Client: The target is NADPH-dependent 7-cyano-7-deazaguanine reductase, with this sequence: MADIKILETFPNPAPARDYVIEHTHHEFTSVCPITGHPDFADITVRYVADKICVELKSLKLYFHAYRNEGIFFEAVTNRICDDLGKVLNPRSLMVISEWKARGGFTSRITAEWKRKRKS

The starting minibinder is: GKWSIMIIGKDDDGEEVAQANIFIDEDAQKVLVIAVRDDDESKKLKKRAEKFVKKYLKGKKITDELILELRKELKKELDEKYEYVLHKHQ

In silico complex, binder last:
Amino acid sequence: MADIKILETFPNPAPARDYVIEHTHHEFTSVCPITGHPDFADITVRYVADKICVELKSLKLYFHAYRNEGIFFEAVTNRICDDLGKVLNPRSLMVISEWKARGGFTSRITAEWKRKRKS
Amino acid sequence: GKWSIMIIGKDDDGEEVAQANIFIDEDAQKVLVIAVRDDDESKKLKKRAEKFVKKYLKGKKITDELILELRKELKKELDEKYEYVLHKHQ
């Protein structure tokens, strides 16, 4: 089961730069909550780190934890975005999912994480 | 090896209100504590954790066993209701 605690981090090695990190996982799968059939996607995580970065092996394990999760495309894309945003507190974060064709449709869903304003 | 402890501060309702991460490089014998969020609660958490970790490790060789005990001692020192997620990195 997917859990934010799977995600490991390491200190940003270049915090003075706004460099873009893009990770694409080509083997994402989850379960359609209606039919019980597997769905397949490419998941792209694109972010500018602030203080910490996500460790890539843990990100793979985090994605793998969804493989038996009954979850809609929209829900899983936003959940990944929220989880990564909470763990990393990045300067910017976008999660893009691209789903294999089903029923004559392909789907591409983009979730953007925004920092809360300082109060 | 390299270790981290992700500390997630929670209020009485279980809502995450603070986060600070401890990074430990056993080979280099170095520790780094980062307030992950910019809010006051995360800055306070970082300061408390950093002070305790520096005191706890002073004069000691950092080992796997000491890091496992450090997580336990952090829980006692800071707050029992917080989450203390330990990771050993490759």

Consultant: Every structure and binding outcome here is a computed prediction, and none is measured in an experiment.

Client: Does H89K in the binder strengthen binding?

Consultant: No, predicted binding stays about the same. On strand 4, H89 packs against target E8 and hydrogen-bonds to it, while lysine only grazes it. That contact seems dispensable here, and the parent sequence keeps H89.

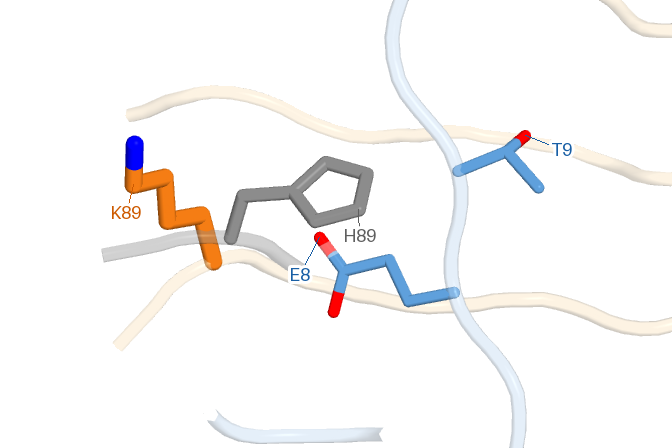
H89K near target E8 and T9, with the old side chain gray, the new one orange and target residues blue. Dashes in these pictures mark polar contacts in a single prediction; the text goes by what most predictions agree on, which may be fewer bonds.

Client: Does F23W weaken or strengthen the binder's grip?

Consultant: It weakens the predicted grip greatly. F23, on strand 2, rests against target T9, F10, P11 and I52. With tryptophan there is no reliable binding pose, perhaps because the larger ring overfills this mostly nonpolar patch. F23 stays.

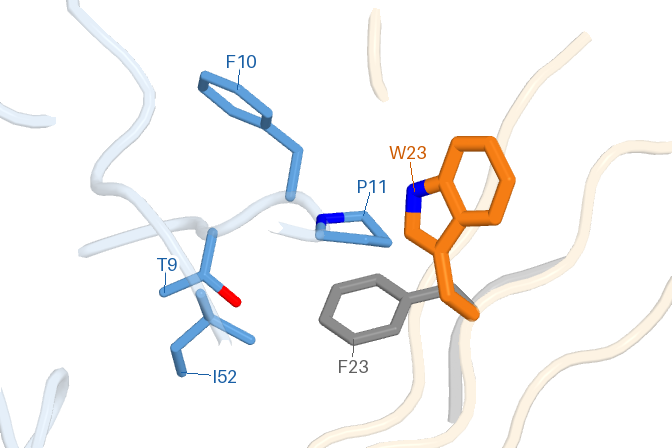
F23W with target T9, F10, P11 and I52.

Client: Does V33A weaken binding?

Consultant: Yes, predicted binding drops sharply, and the binder's placement becomes uncertain. V33, on strand 3, has no lasting contact with the target, so contacts don't explain this. Valine may support the binder's own sheet, and it is retained.

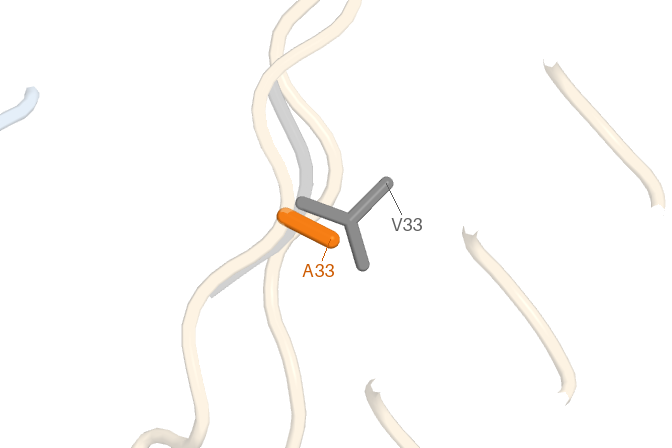
V33A overlaid on the parent pose, with no target residue close enough to draw.

Client: Is V85K harmful or helpful?

Consultant: Very harmful, according to the prediction. V85, on strand 4, packs against target K5, and the lysine variant has no dependable pose. Putting one positive charge beside another is a plausible cause. The valine remains.

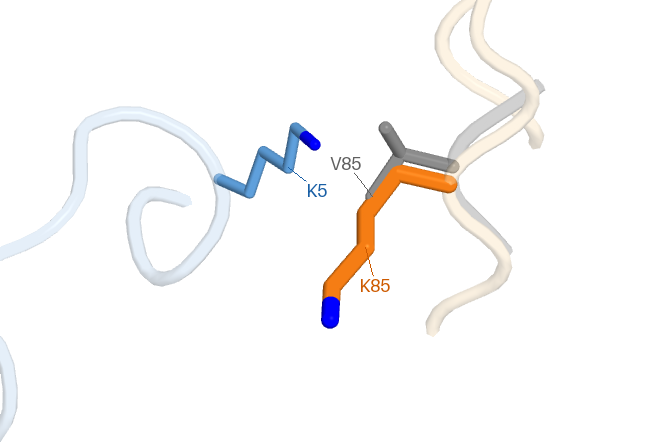
V85K beside target K5.

Client: Does F23V/D38H strengthen binding?

Consultant: No, predicted binding gets much weaker, with no convincing docked arrangement. The pair removes the ring lying on target T9, F10, P11 and I52, along with the loop aspartate that forms salt bridges to target K51 and R115. Either loss could be responsible, and neither substitution is kept.

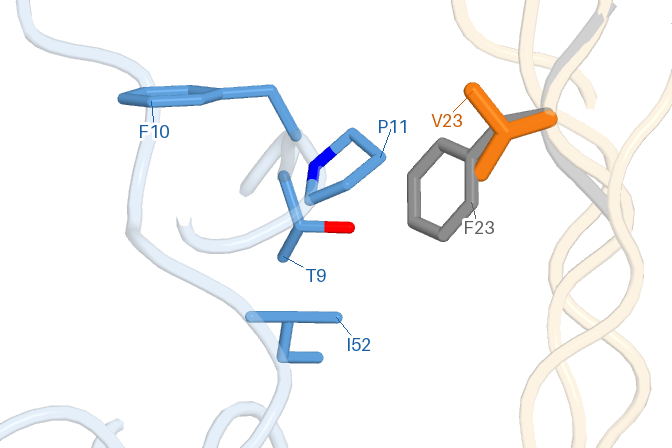
F23V overlaid on the parent pose, with target T9, F10, P11 and I52.

Client: Does L32T weaken or strengthen the grip?

Consultant: It strengthens the predicted grip. L32, on strand 3, packs against target P11, whereas threonine makes no persistent target contact. The contacts don't account for the gain, though a side chain branched near the backbone generally suits a strand. L32T enters the parent sequence.

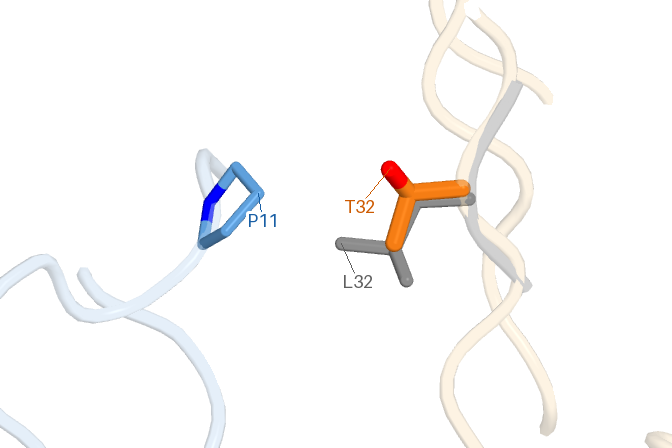
L32T near target P11.

Client: Does M6W weaken binding?

Consultant: Yes, severely in the prediction. M6, on strand 1, only brushes target I4 and L7, yet the tryptophan variant cannot be placed with confidence. A rigid, bulky ring may not fit where flexible methionine does. M6 stays.

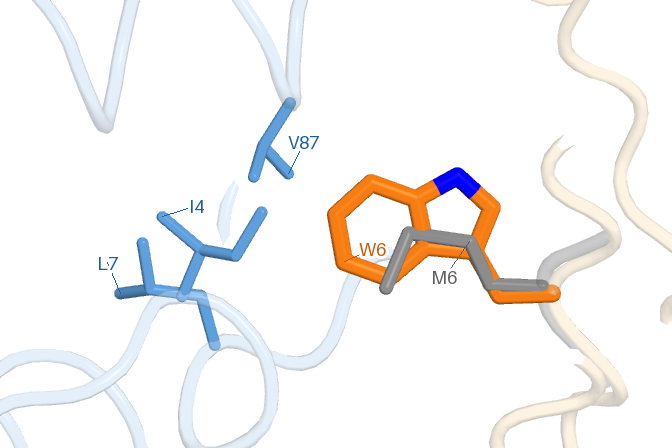
M6W overlaid on the parent pose, with target I4, L7 and V87.

Client: Is R37M harmful or helpful?

Consultant: Apparently very harmful, as modelled. R37, in the loop after strand 3, lies against target N89, and methionine leaves the pose unresolved. This exposed-looking loop may prefer a polar side chain, though that one contact hardly explains so large a drop. Arginine is kept.

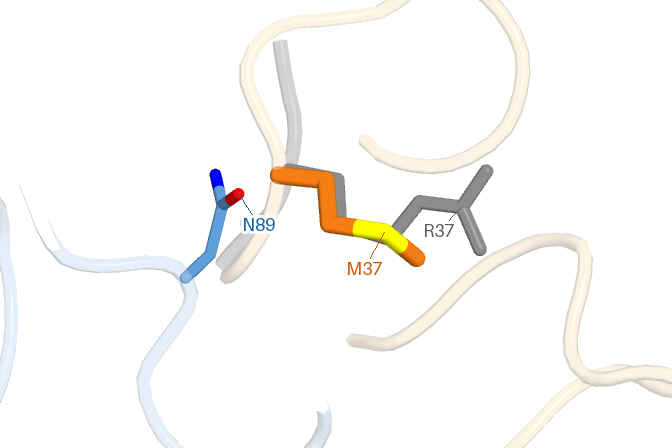
R37M overlaid on the parent pose beside target N89.

Client: Does F23Q strengthen binding?

Consultant: No, predicted binding is far weaker, again without a trustworthy pose. Glutamine offers a polar amide where phenylalanine covers target T9, F10, P11 and I52. Together with the tryptophan result, this suggests that both size and nonpolar character matter. F23 remains.

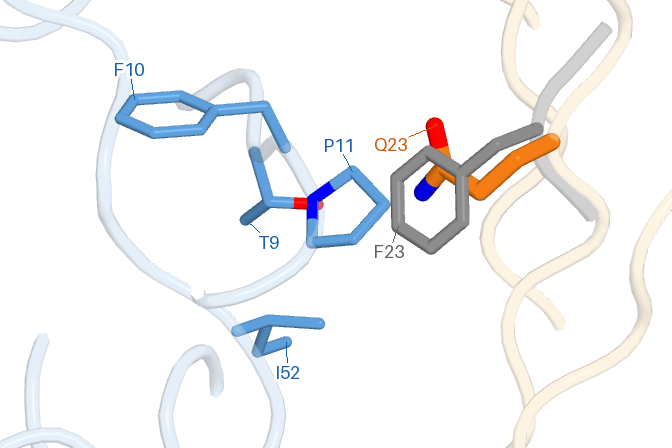
F23Q with target T9, F10, P11 and I52.

Client: Does E16Q weaken or strengthen the grip?

Consultant: The computed grip strengthens. On strand 2, glutamate skims target I4, and glutamine skims target K86 instead. Such faint contacts leave the gain unexplained, although shedding a charge in an acidic stretch of the binder might help. E16Q joins L32T in the parent sequence.

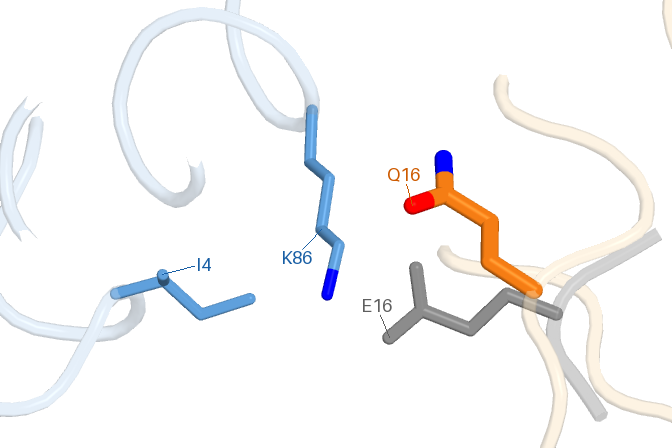
E16Q with target I4 and K86.

Client: Does V36M weaken binding?

Consultant: Yes, by a large predicted margin. V36, just past strand 3, packs against target I52 while its backbone hydrogen-bonds to target N89. Methionine yields no credible pose, possibly because its extra length pushes that backbone away. V36 stays.

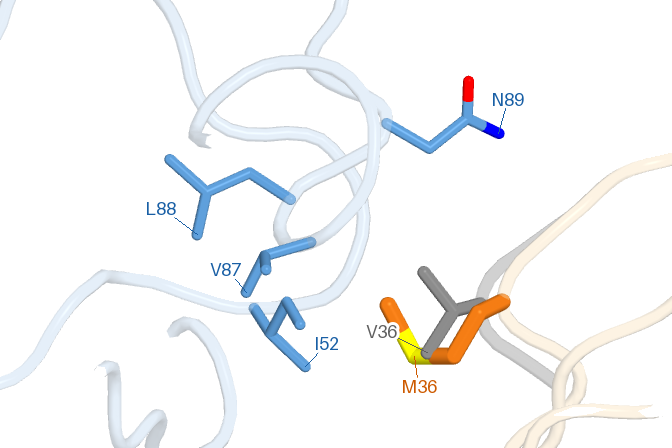
V36M among target I52, V87, L88 and N89.

Client: Is N21Y harmful or helpful?

Consultant: The prediction says very harmful. N21, on strand 2, hydrogen-bonds to target T9. Tyrosine instead packs against target T9 and I52 and bonds to the backbone of target V87. Meanwhile, binder V36 loses target I52, and binder D38 loses its salt bridge to target R115. The ring seems to make its contacts at its neighbours' expense, so N21 is retained.

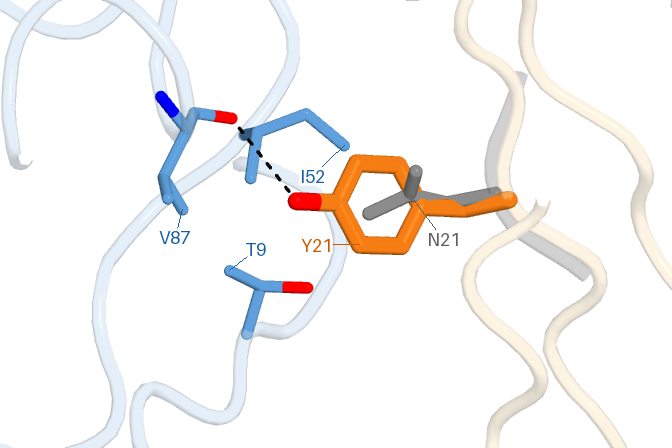
N21Y with target T9, I52 and V87.

Client: Does H87R strengthen binding?

Consultant: No, modelled binding gets much weaker. H87, on strand 4, packs against target E8 and hydrogen-bonds to the backbone of target K5. Arginine keeps the packing and adds a salt bridge to E8, but gives up the backbone bond. Binder E83 gains packing on K5, while binder I34 loses target I52. The new charge pair apparently cannot make up for these losses, and H87 stays.

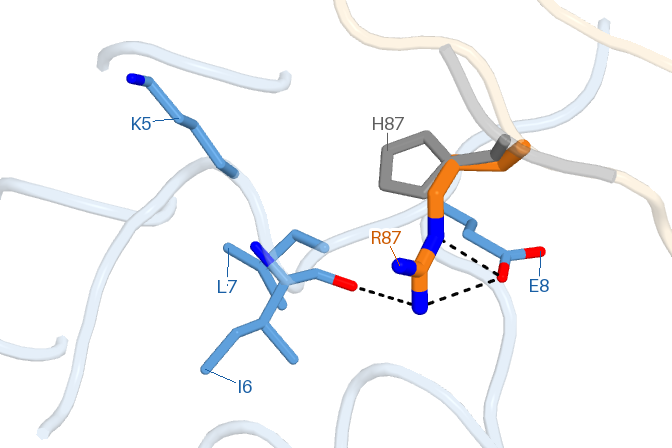
H87R alongside target K5, I6, L7 and E8.

Client: Does F23M/D38E weaken or strengthen the grip?

Consultant: It weakens the predicted grip drastically, leaving no well-defined pose. Methionine is nonpolar but lacks the flat ring that covers the patch around target P11. Glutamate keeps the charge that pairs with target K51 and R115 but reaches farther. Their effects can't be separated, and both are dropped.

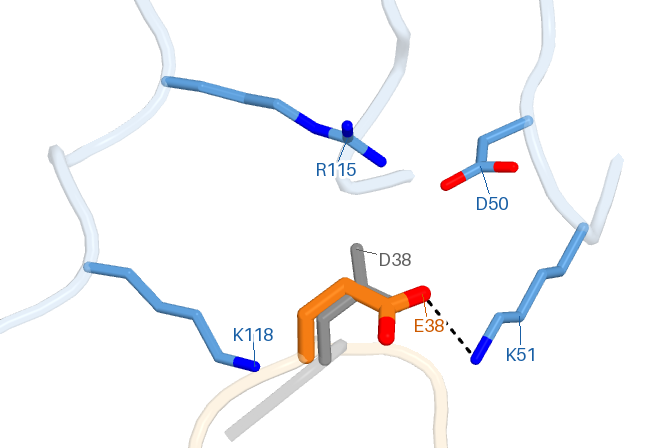
D38E with target D50, K51, R115 and K118.

Client: Does D38G weaken binding?

Consultant: Yes, it is expected to weaken it greatly. D38 bridges to target K51 and R115, despite sitting near the like charge of target D50. Glycine loses both bridges and makes only glancing contact with target N89. It may also loosen the loop. The parent sequence keeps D38.

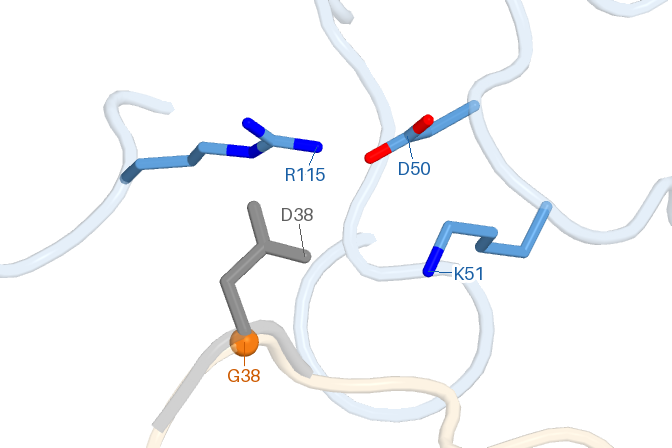
D38G with target D50, K51 and R115.

Client: Is E83D/H89K harmful or helpful?

Consultant: Helpful, going by the prediction. In the current parent sequence, E83 on strand 4 scarcely reaches target K5, whereas aspartate packs against it and forms a salt bridge. K89 preserves the packing on target E8 and replaces histidine's hydrogen bond with a salt bridge. H89K alone made little difference earlier, which hints at a role for D83, but E83D is never tried alone. Both are carried forward.

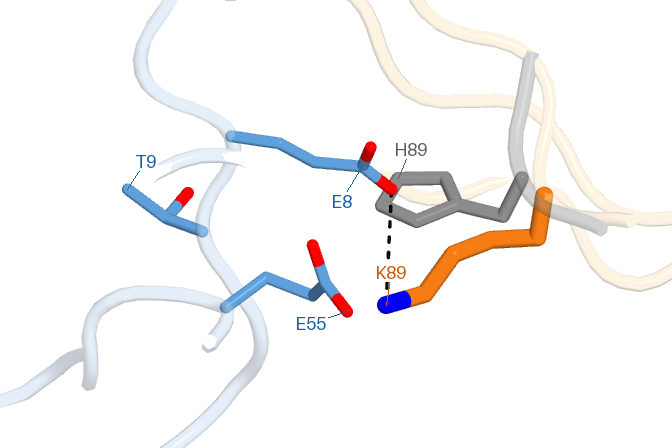
H89K with target E8, T9 and E55.

Client: Does D38Y strengthen binding?

Consultant: No, predicted binding is essentially unchanged. Tyrosine gives up the salt bridges to target K51 and R115, but it removes the repulsion with target D50, hydrogen-bonds to that residue and packs against D50 and K51. Set beside glycine, this suggests the position needs a side chain that engages the patch, though not necessarily a charged one. D38 stays.

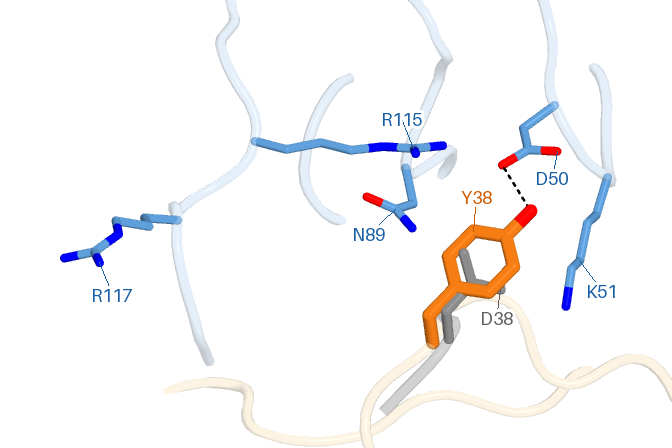
D38Y with target D50, K51, N89, R115 and R117.

Client: Does I8L weaken or strengthen the grip?

Consultant: It strengthens the modelled grip. On strand 1, isoleucine packs against target I4, and leucine reaches both I4 and K5. Binder D11 and D13 gain salt bridges to target K116, and binder E15 packs against target K86. In exchange, binder Q19 loses its hydrogen bond to target V87, A35 its backbone bond to target K51, and R37 its packing on target N89. The benefit may therefore come from a wider shift in how the binder sits. I8L is kept.

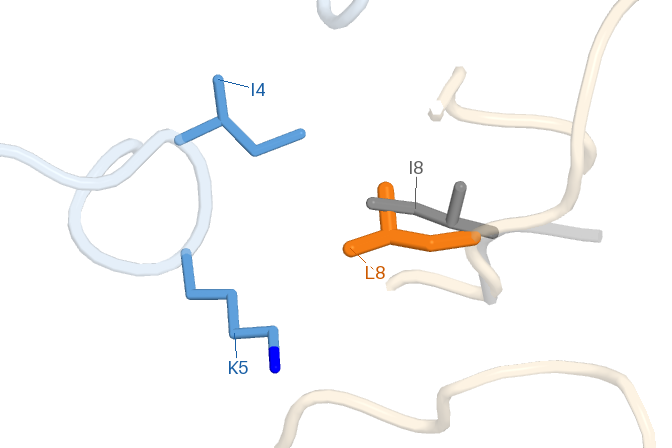
I8L with target I4 and K5.

Client: Which design is best overall?

Consultant: The one carrying I8L/E16Q/L32T/E83D/H89K. It is predicted to bind far better than the starting design, with a confidently modelled interface. Its sequence is: GKWSIMILGKDDDGEQVAQANIFIDEDAQKVTVIAVRDDDESKKLKKRAEKFVKKYLKGKKITDELILELRKELKKELDEKYDYVLHKKQ

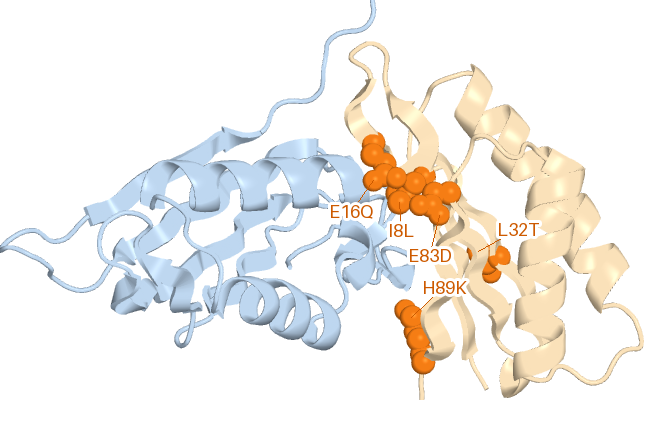
The final complex, with the target pale blue, the binder pale orange and side chains that differ from the start as orange spheres.

Client: What does this target want from a binder?

Consultant: The predictions favor closely fitted nonpolar side chains on the target's T9, F10, P11 and I52 patch, supplied by binder F23, I34 and V36. Along the target's I4 to E8 stretch, they favor leucine at binder position 8, valine at 85 and histidine at 87, with M6 lying against target V87. Hydrogen bonds seem to hold the alignment: binder N21 to target T9, and binder H87, A18 and V36 to target K5, K86 and N89, respectively.

Around these, the best design sets acidic side chains against target lysines: D83 with K5, E15 with K86, D11 and D13 with K116, D38 with K51, and D39 with K118. Tyrosine serves about as well at 38. The design also carries T32, Q16 and K89, the last now bonded to the backbone of target T9, though their individual roles are less clear.

The predictions argue against replacing F23, adding bulk at 6, 21 or 36, putting lysine at 85 or arginine at 87, and using alanine at 33, methionine at 37 or glycine at 38. A new contact appears to be a poor trade when it dislodges the packing on target I52.